Stepwise replacements in a minibinder against a streptococcal DUF4097 protein

The target was a DUF4097 family beta strand repeat-containing protein from Streptococcus, possibly a single domain of it.

Target sequence: MNVFKAISFWMIPKITITVPFNKLEACNIKVKYSTAVFKWLKADDISLYTAGGSIFINDLECNTCSLTCDMGNTSLQGIIQKNANFTCGMGNIIFSGDQKTPSYKLKVNSGIITVNGFSYTNTTYEQKNPNCESPNFYLNCNMGNIAIT

Starting binder, 68 residues: MPDNKVTLSADEFTEDFIKKAKEFLKKLRKGKPGSQTLRYSNSNGLEIEITFTPKSDDYISKKAKLDL

Predicted structure:
């Protein structure tokens, strides 16, 4: 996609904001034509929005996470205890988790679904964990790829 | 315990952004319940909006700071 080449070409100035460590009740992040990187983000409920930008979270911990991406890339690593609901119009959604065996319902309209390193050409991928304590992940991407490990 | 840390990247950050970020950090350090929002936009269409909602009994650390 040509729209993303300019961001990777230029050296982009960065400003780092360190906030006090607290267990947050909620965190809402909206980024347009910018990139947000979180080394740590811990909150009960996280809501993410990006348009023409990217969000990266290296150590996420929450109960629920909602993501809406009109255009851009999102890469999240960490633990979502209850529910993840991610939608993307154009771009890639990458999630890496550990500890729990989630239930997945993944959909792409044009793109590839990768689960644990294996790529699927089908438009949907579903994995159901019968354990009622397992988190539920719903990811829907219109044009782009979904990768989950 | 690790601090929440956000790094923002954009084509430019202005004195207006730095002023807004400093006010945001000051509000966080006051430790009162409720949401605190950092909001910034420029003429090129860049928008950044970050809202943190602390738990009502949490105390915001005086260690909050801005690195340029």
């Amino acid at each position: 996609m040509n729209v993303f080449k300019a961001i990777s070409f230029w050296m982009i100035p960065k400003i780092t904001i360190t906030v006090p460590f607290n267990k947050l009740e909620a965190c809402n992040i909206k980024v347009k034509y910018s990139t947000a990187v979180f080394k740590w983000l811990k909150a009960d409920d996280i809501s993410l929005y990006t348009a023409g930008g990217s969000i990266f979270i290296n150590d996420l911990e929450c109960n629920t996470c909602s993501l809406t991406c009109d255009m851009g890339n999102t890469s999240l690593q960490g633990i979502i205890q209850k529910n993840a609901n991610f939608t993307c119009g154009m771009g890639n959604i990458i999630f890496s988790g550990d500890q729990k065996t989630p239930s997945y319902k993944l959909k792409v309209n044009s793109g590839i679904i990768t689960v644990n390193g294996f790529s699927y050409t089908n438009t949907t991928y579903e994995q159901k964990n019968p354990n009622c304590e397992s988190p539920n992940f719903y990811l829907n991407c219109n044009m782009g790829n979904i990768a989950i490990t | 315990m690790p601090d929440n840390k956000v790094t923002l990247s954009a084509d430019e950050f202005t004195e207006d952004f730095i002023k807004k970020a400093k006010e945001f950090l000051k509000k966080l350090r006051k430790g009162k319940p409720g949401s605190q929002t950092l909001r910034y936009s420029n003429s090129n269409g860049l928008e950044i909006e970050i809202t943190f909602t602390p738990k009502s009994d949490d105390y915001i650390s005086k260690k909050a700071k801005l690195d340029l």

All structures and outcomes reported here came from computation, and no affinity was measured.

The first step replaced the binder's last residue, L68->K. The variant was predicted to bind about as well as the starting design, which remained the template. Leucine had rested against target I15, whereas the charged lysine found no steady partner. Binder K65 and D67 lost their backbone hydrogen bonds to target T18 and T16, while binder R29 and K62 reached target P20 and F21, which may have compensated.

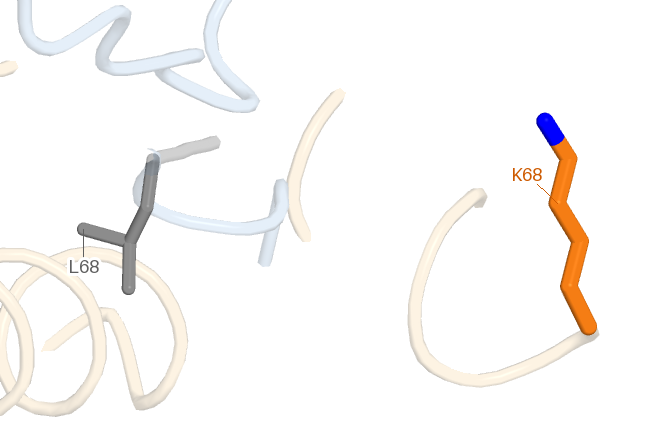
L68->K with the old binder laid onto the new pose and no target residue near enough to draw; close-ups show the old side chain gray, the new one orange and target residues blue. The close-ups each come from a single predicted structure, whose polar contacts are dashed; the text goes by what most predictions agree on, which may be fewer bonds.

Introduced into the binder's third strand, L38->G impaired predicted binding and was dropped. Leucine had only grazed target I17, and glycine made no lasting contact. Binder S9 lost a hydrogen bond to target S34, though binder E47 gained a salt bridge to target K32. Glycine is flexible and a poor strand former, so the cost may have come from loosening the binder's own sheet.

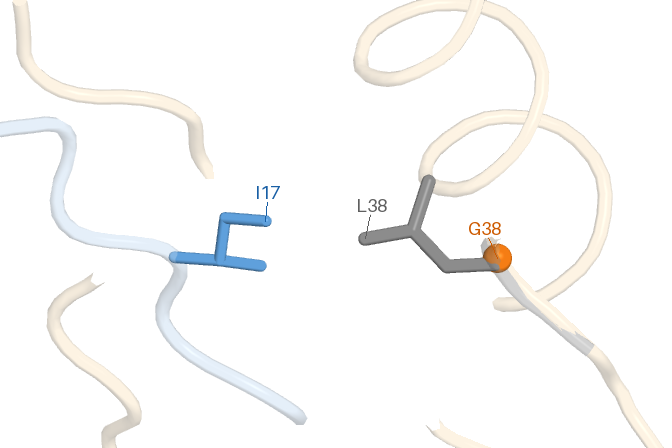
L38->G, shown with target I17.

With F52->L, in the fourth strand, the binder was expected to bind about as tightly, and the template was unchanged. Phenylalanine had lain against target V19, L24 and C27. Leucine kept V19 and C27 but fell short of L24, and binder L46 and I50 lost contact with target S34 and I29. A smaller hydrophobic side chain apparently sufficed for this greasy patch.

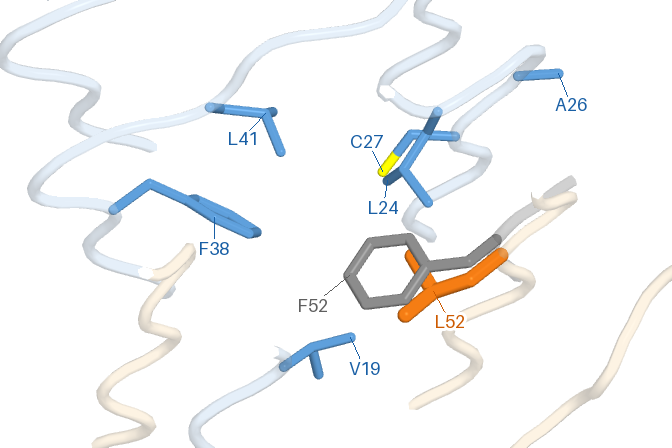
F52->L among target V19, L24, A26, C27, F38 and L41.

The loop replacement Y59->L matched the template in predicted binding and was not kept. Tyrosine had just brushed target N22, and leucine touched nothing consistently. The ring seemed to contribute little in this template.

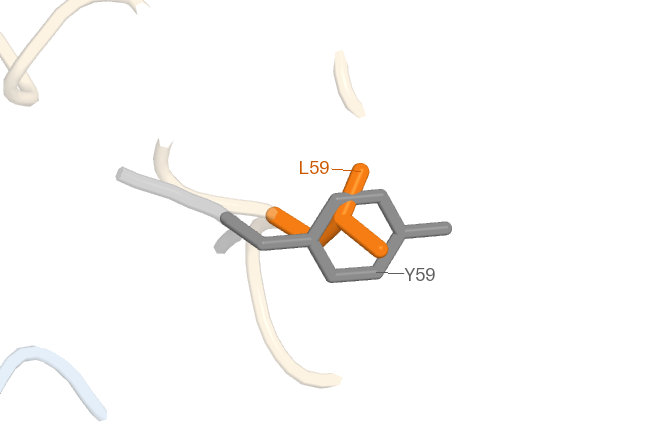
Y59->L, with no target residue close enough to be drawn.

The predicted effect of K65->R, in the fifth strand, was neutral, so lysine stayed. Both residues formed a backbone hydrogen bond with target T18, and arginine also laid its side chain against that threonine. Strand pairing of this kind uses main-chain atoms, which may be why exchanging one long, positive side chain for another mattered little.

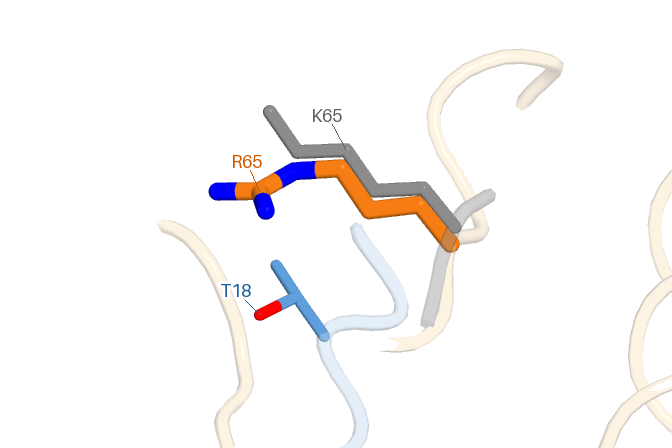
K65->R beside target T18.

The S61->A variant was modelled to bind about as well as the template and was set aside. The loop serine had made only glancing contact with target P20, and alanine had no steady contact. Binder N4 and Y59 picked up target F21, while binder I50 left target I29 and the fifth strand lost its backbone bonds to target T16 and T18. As with L68->K, that pairing was lost without a clear penalty.

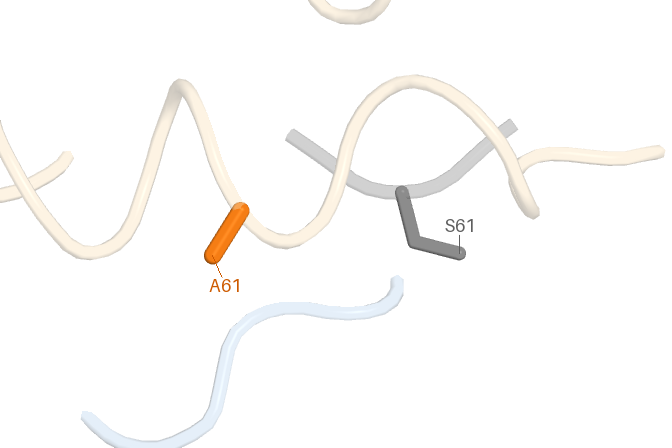
S61->A with the old binder laid onto the new pose and no target residue in drawing range.

Placed in the second strand, F13->L left predicted binding essentially unchanged and was not adopted. The ring had covered target P13, K14 and I15, while leucine reached only P13 and K14. Binder S9 also lost its hydrogen bond to target S34. Because that bond could go without evident cost, its loss alone was an unlikely explanation for the L38->G result.

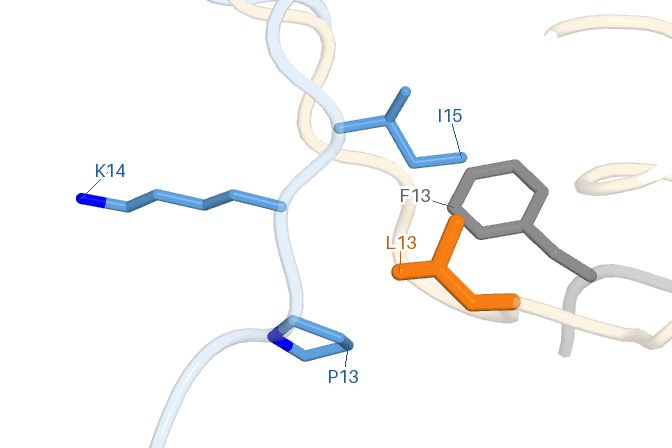
F13->L against target P13, K14 and I15.

With F52->Y, the binder was expected to hold the target about as tightly, and phenylalanine was retained. Tyrosine preserved the contacts with target V19, L24 and C27 and added F21. Among other shifts, binder K55 gained a backbone hydrogen bond to target K23. Taken with the leucine variant, this suggested that the site accepted several large, mostly nonpolar side chains without a clear preference.

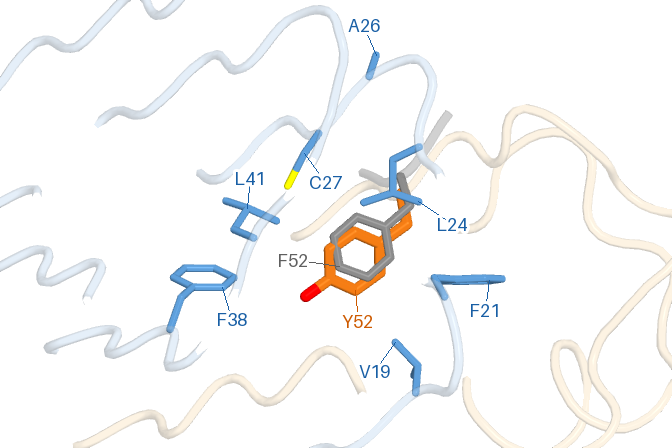
F52->Y among target V19, F21, L24, A26, C27, F38 and L41.

In the first strand, V6->I outperformed the template in predicted binding and became the new template. Valine had formed a backbone hydrogen bond with target I17 and packed against I17 and F38. Isoleucine kept the bond and the F38 contact but no longer packed on I17, so the contacts did not explain the gain. Its extra carbon may have filled the hydrophobic space better while preserving the beta-branched shape that suits a strand.

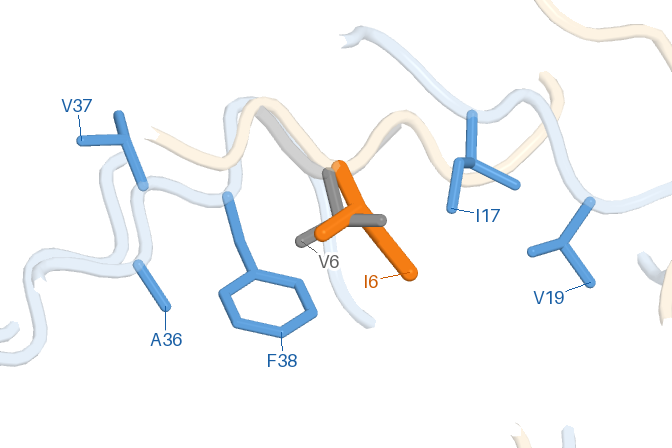
V6->I with target I17, V19, A36, V37 and F38.

The computed effect of D11->K on binding was neutral, and the V6->I template stood. Aspartate and lysine alike only skimmed target P13 from a binder loop, while elsewhere binder K5 came to rest on target T18. Tolerance of a charge reversal suggested that this position had no important charged partner.

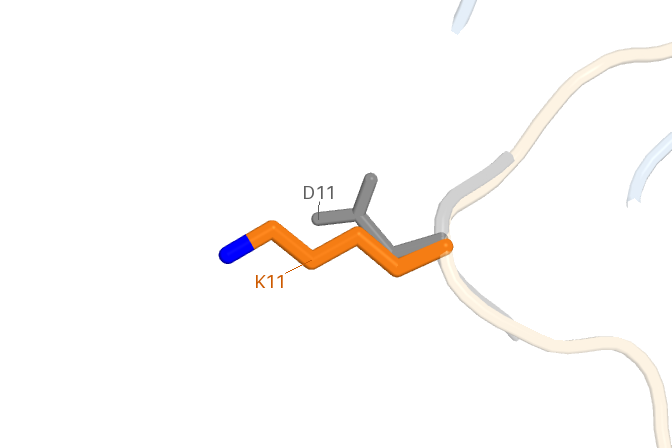
D11->K with the old binder laid onto the new pose and no target residue near enough to appear.

The D11->E variant was predicted to bind about as well and was not carried forward. The longer acid still scarcely met target P13. Target S34 exchanged a hydrogen bond with binder S9 for one with binder E47, and binder A64 left target P20. Neither charge nor length appeared to matter much at this peripheral position.

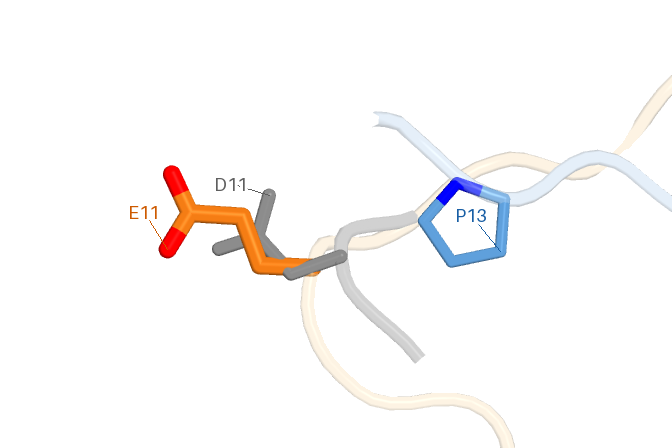
D11->E near target P13.

Introduced at the binder's C terminus, L68->I had no appreciable effect on predicted binding, and leucine stayed. Isoleucine gave up leucine's packing on target I15 and only grazed target K14, and binder A64 lost contact with target P20. Since lysine had also been tolerated here, the terminal contact with I15 looked dispensable.

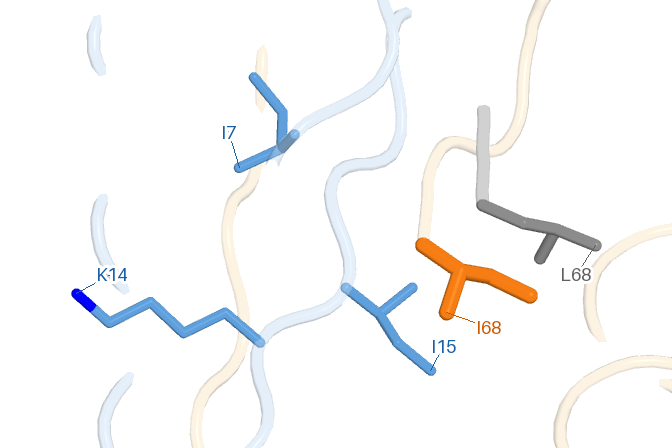
L68->I with target I7, K14 and I15.

With L8->Y, in the first strand, the binder was expected to bind less tightly, and the replacement was discarded. Leucine had paired its backbone with target I15 and packed on target A36. Tyrosine kept both interactions and added packing and a hydrogen bond to target S34. However, binder I48 lost its own contact with S34, and binder K5 lost a backbone bond to target K39. The bulky ring may have crowded a site better suited to leucine, outweighing the new contacts there and near the binder's N terminus.

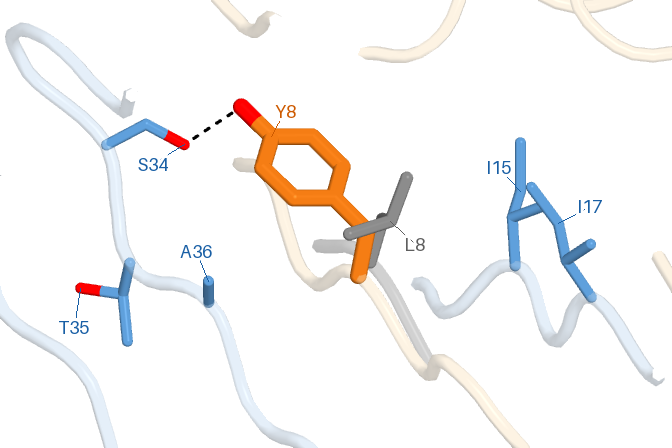
L8->Y among target I15, I17, S34, T35 and A36.

P54->A, in the loop after the fourth strand, surpassed the template in predicted binding and was carried forward with V6->I. Proline and alanine both packed on target F21, so the visible differences lay elsewhere. Binder F52 reached F21, binder D58 gained a backbone hydrogen bond to target N22, and binder E49 formed a salt bridge with target K30. Binder K55 lost its packing on target L24 and its salt bridge to target D44. Removing proline's rigid ring may have let the loop settle more closely against the target.

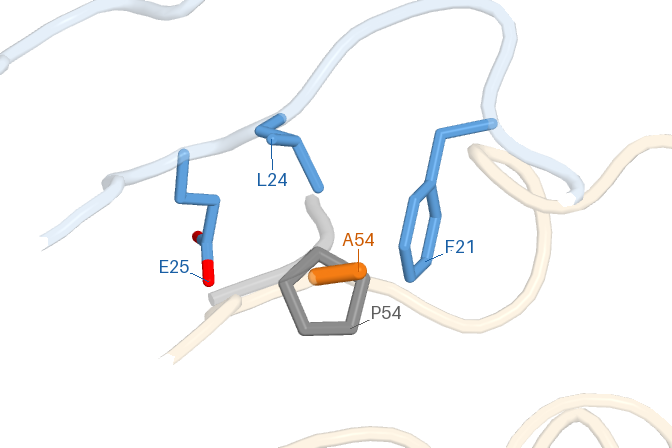
P54->A with target F21, L24 and E25.

The predicted effect of N4->I was favorable, and it joined V6->I and P54->A in the template. In the binder's N-terminal loop, asparagine had packed on target V19 and W40 and hydrogen-bonded to the backbone of target F21. Isoleucine gave up that bond, kept the main-chain pairing with V19, and packed against target V19, K23, L24, F38, W40 and L41. A nonpolar side chain probably suited this largely hydrophobic pocket better than an amide did. Among other shifts, binder I6 reached target I29 and binder K5 lost its backbone bond to target K39, so losing that bond was unlikely to be the whole problem with L8->Y.

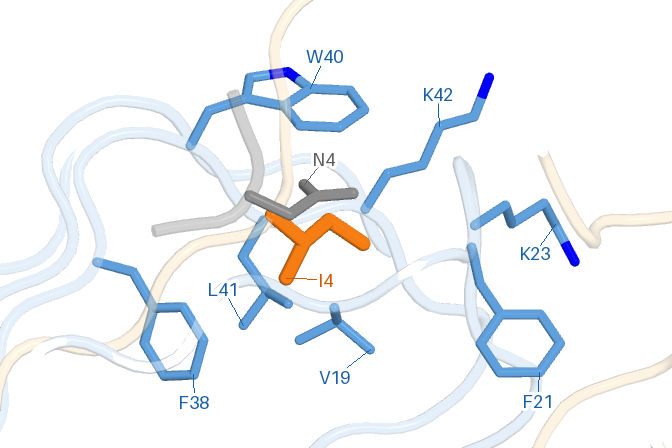
N4->I among target V19, F21, K23, F38, W40, L41 and K42.

The K65->A variant was computed to bind about as well as the updated template, which was left as it was. Alanine maintained lysine's backbone hydrogen bond to target T18. Binder L46 gained contact with target S34, and binder I60 lost contact with target P20. With lysine, arginine and alanine all tolerated, this position seemed to work through its main chain.

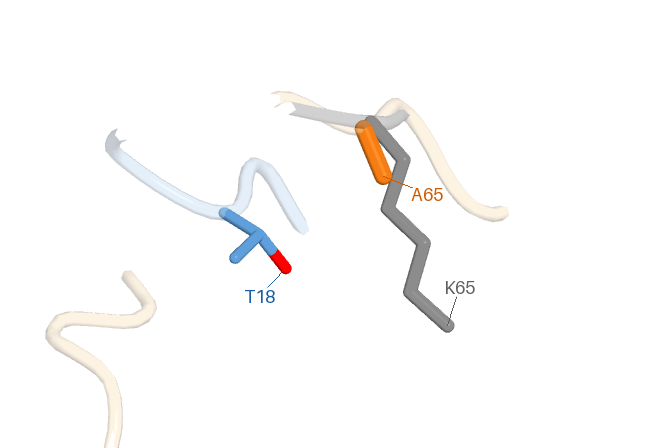
K65->A beside target T18.

Made in the first strand, K5->S had little effect on predicted binding and was not retained. Lysine had lain across target T16 and T18. The shorter serine left T16 but packed on T18 and hydrogen-bonded to it, while binder L28 regained contact with target V19. A small hydroxyl group suits a threonine neighbor, but the exchange appeared roughly even.

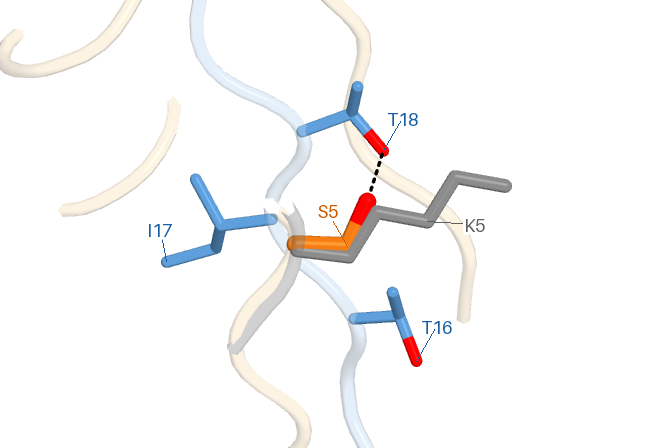
K5->S with target T16, I17 and T18.

With I18->F, in the binder's helix, binding was expected to be about as tight, and isoleucine remained. Both side chains packed on target I15, and phenylalanine also reached target F4. Elsewhere, binder L46 touched target S34. The added aromatic contact brought no clear advantage, and the contacts did not show why.

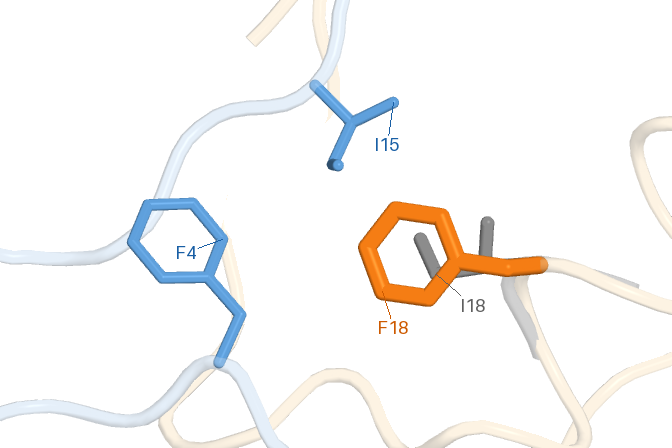
I18->F with target F4 and I15.

The best design carried N4->I, V6->I and P54->A. It was predicted to bind far better than the starting design, and its interface was modelled with confidence.

Final sequence: MPDIKITLSADEFTEDFIKKAKEFLKKLRKGKPGSQTLRYSNSNGLEIEITFTAKSDDYISKKAKLDL

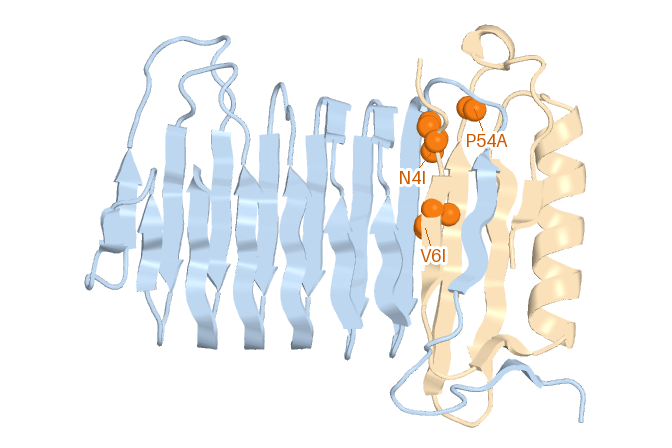
The whole final complex, with the target pale blue, the binder pale orange and the side chains that differ from the start as orange spheres.

Overall, the predictions favored a binder that paired with the target's strands and covered the hydrophobic residues between them. Binder positions 4 and 6 to 10 formed backbone bonds with target P13, I15, I17 and V19 on one side and T35 and V37 on the other. Binder positions 47, 49, 51 and 53 paired along the target strand from K32 to E25.

Within that framework, the predictions favored isoleucine at binder position 4, in the pocket lined by target V19, L24, F38, W40 and L41, and isoleucine at position 6, against target I29 and F38. They preferred leucine to tyrosine at position 8, beside target A36, and alanine to proline at position 54, beside target F21. Position 52 accepted phenylalanine, leucine or tyrosine over target V19 and C27. Binder positions 5, 11, 13, 18, 59, 61, 65 and 68 tolerated the replacements tried without a clear gain.

The predictions argued against glycine at binder position 38, although its leucine hardly met the target, and against a bulky tyrosine at position 8, even with an added hydrogen bond. Extra contacts alone did not reliably improve predicted binding. The gains came from aliphatic side chains that appeared to fit the target's hydrophobic surface and from a loop relieved of a proline.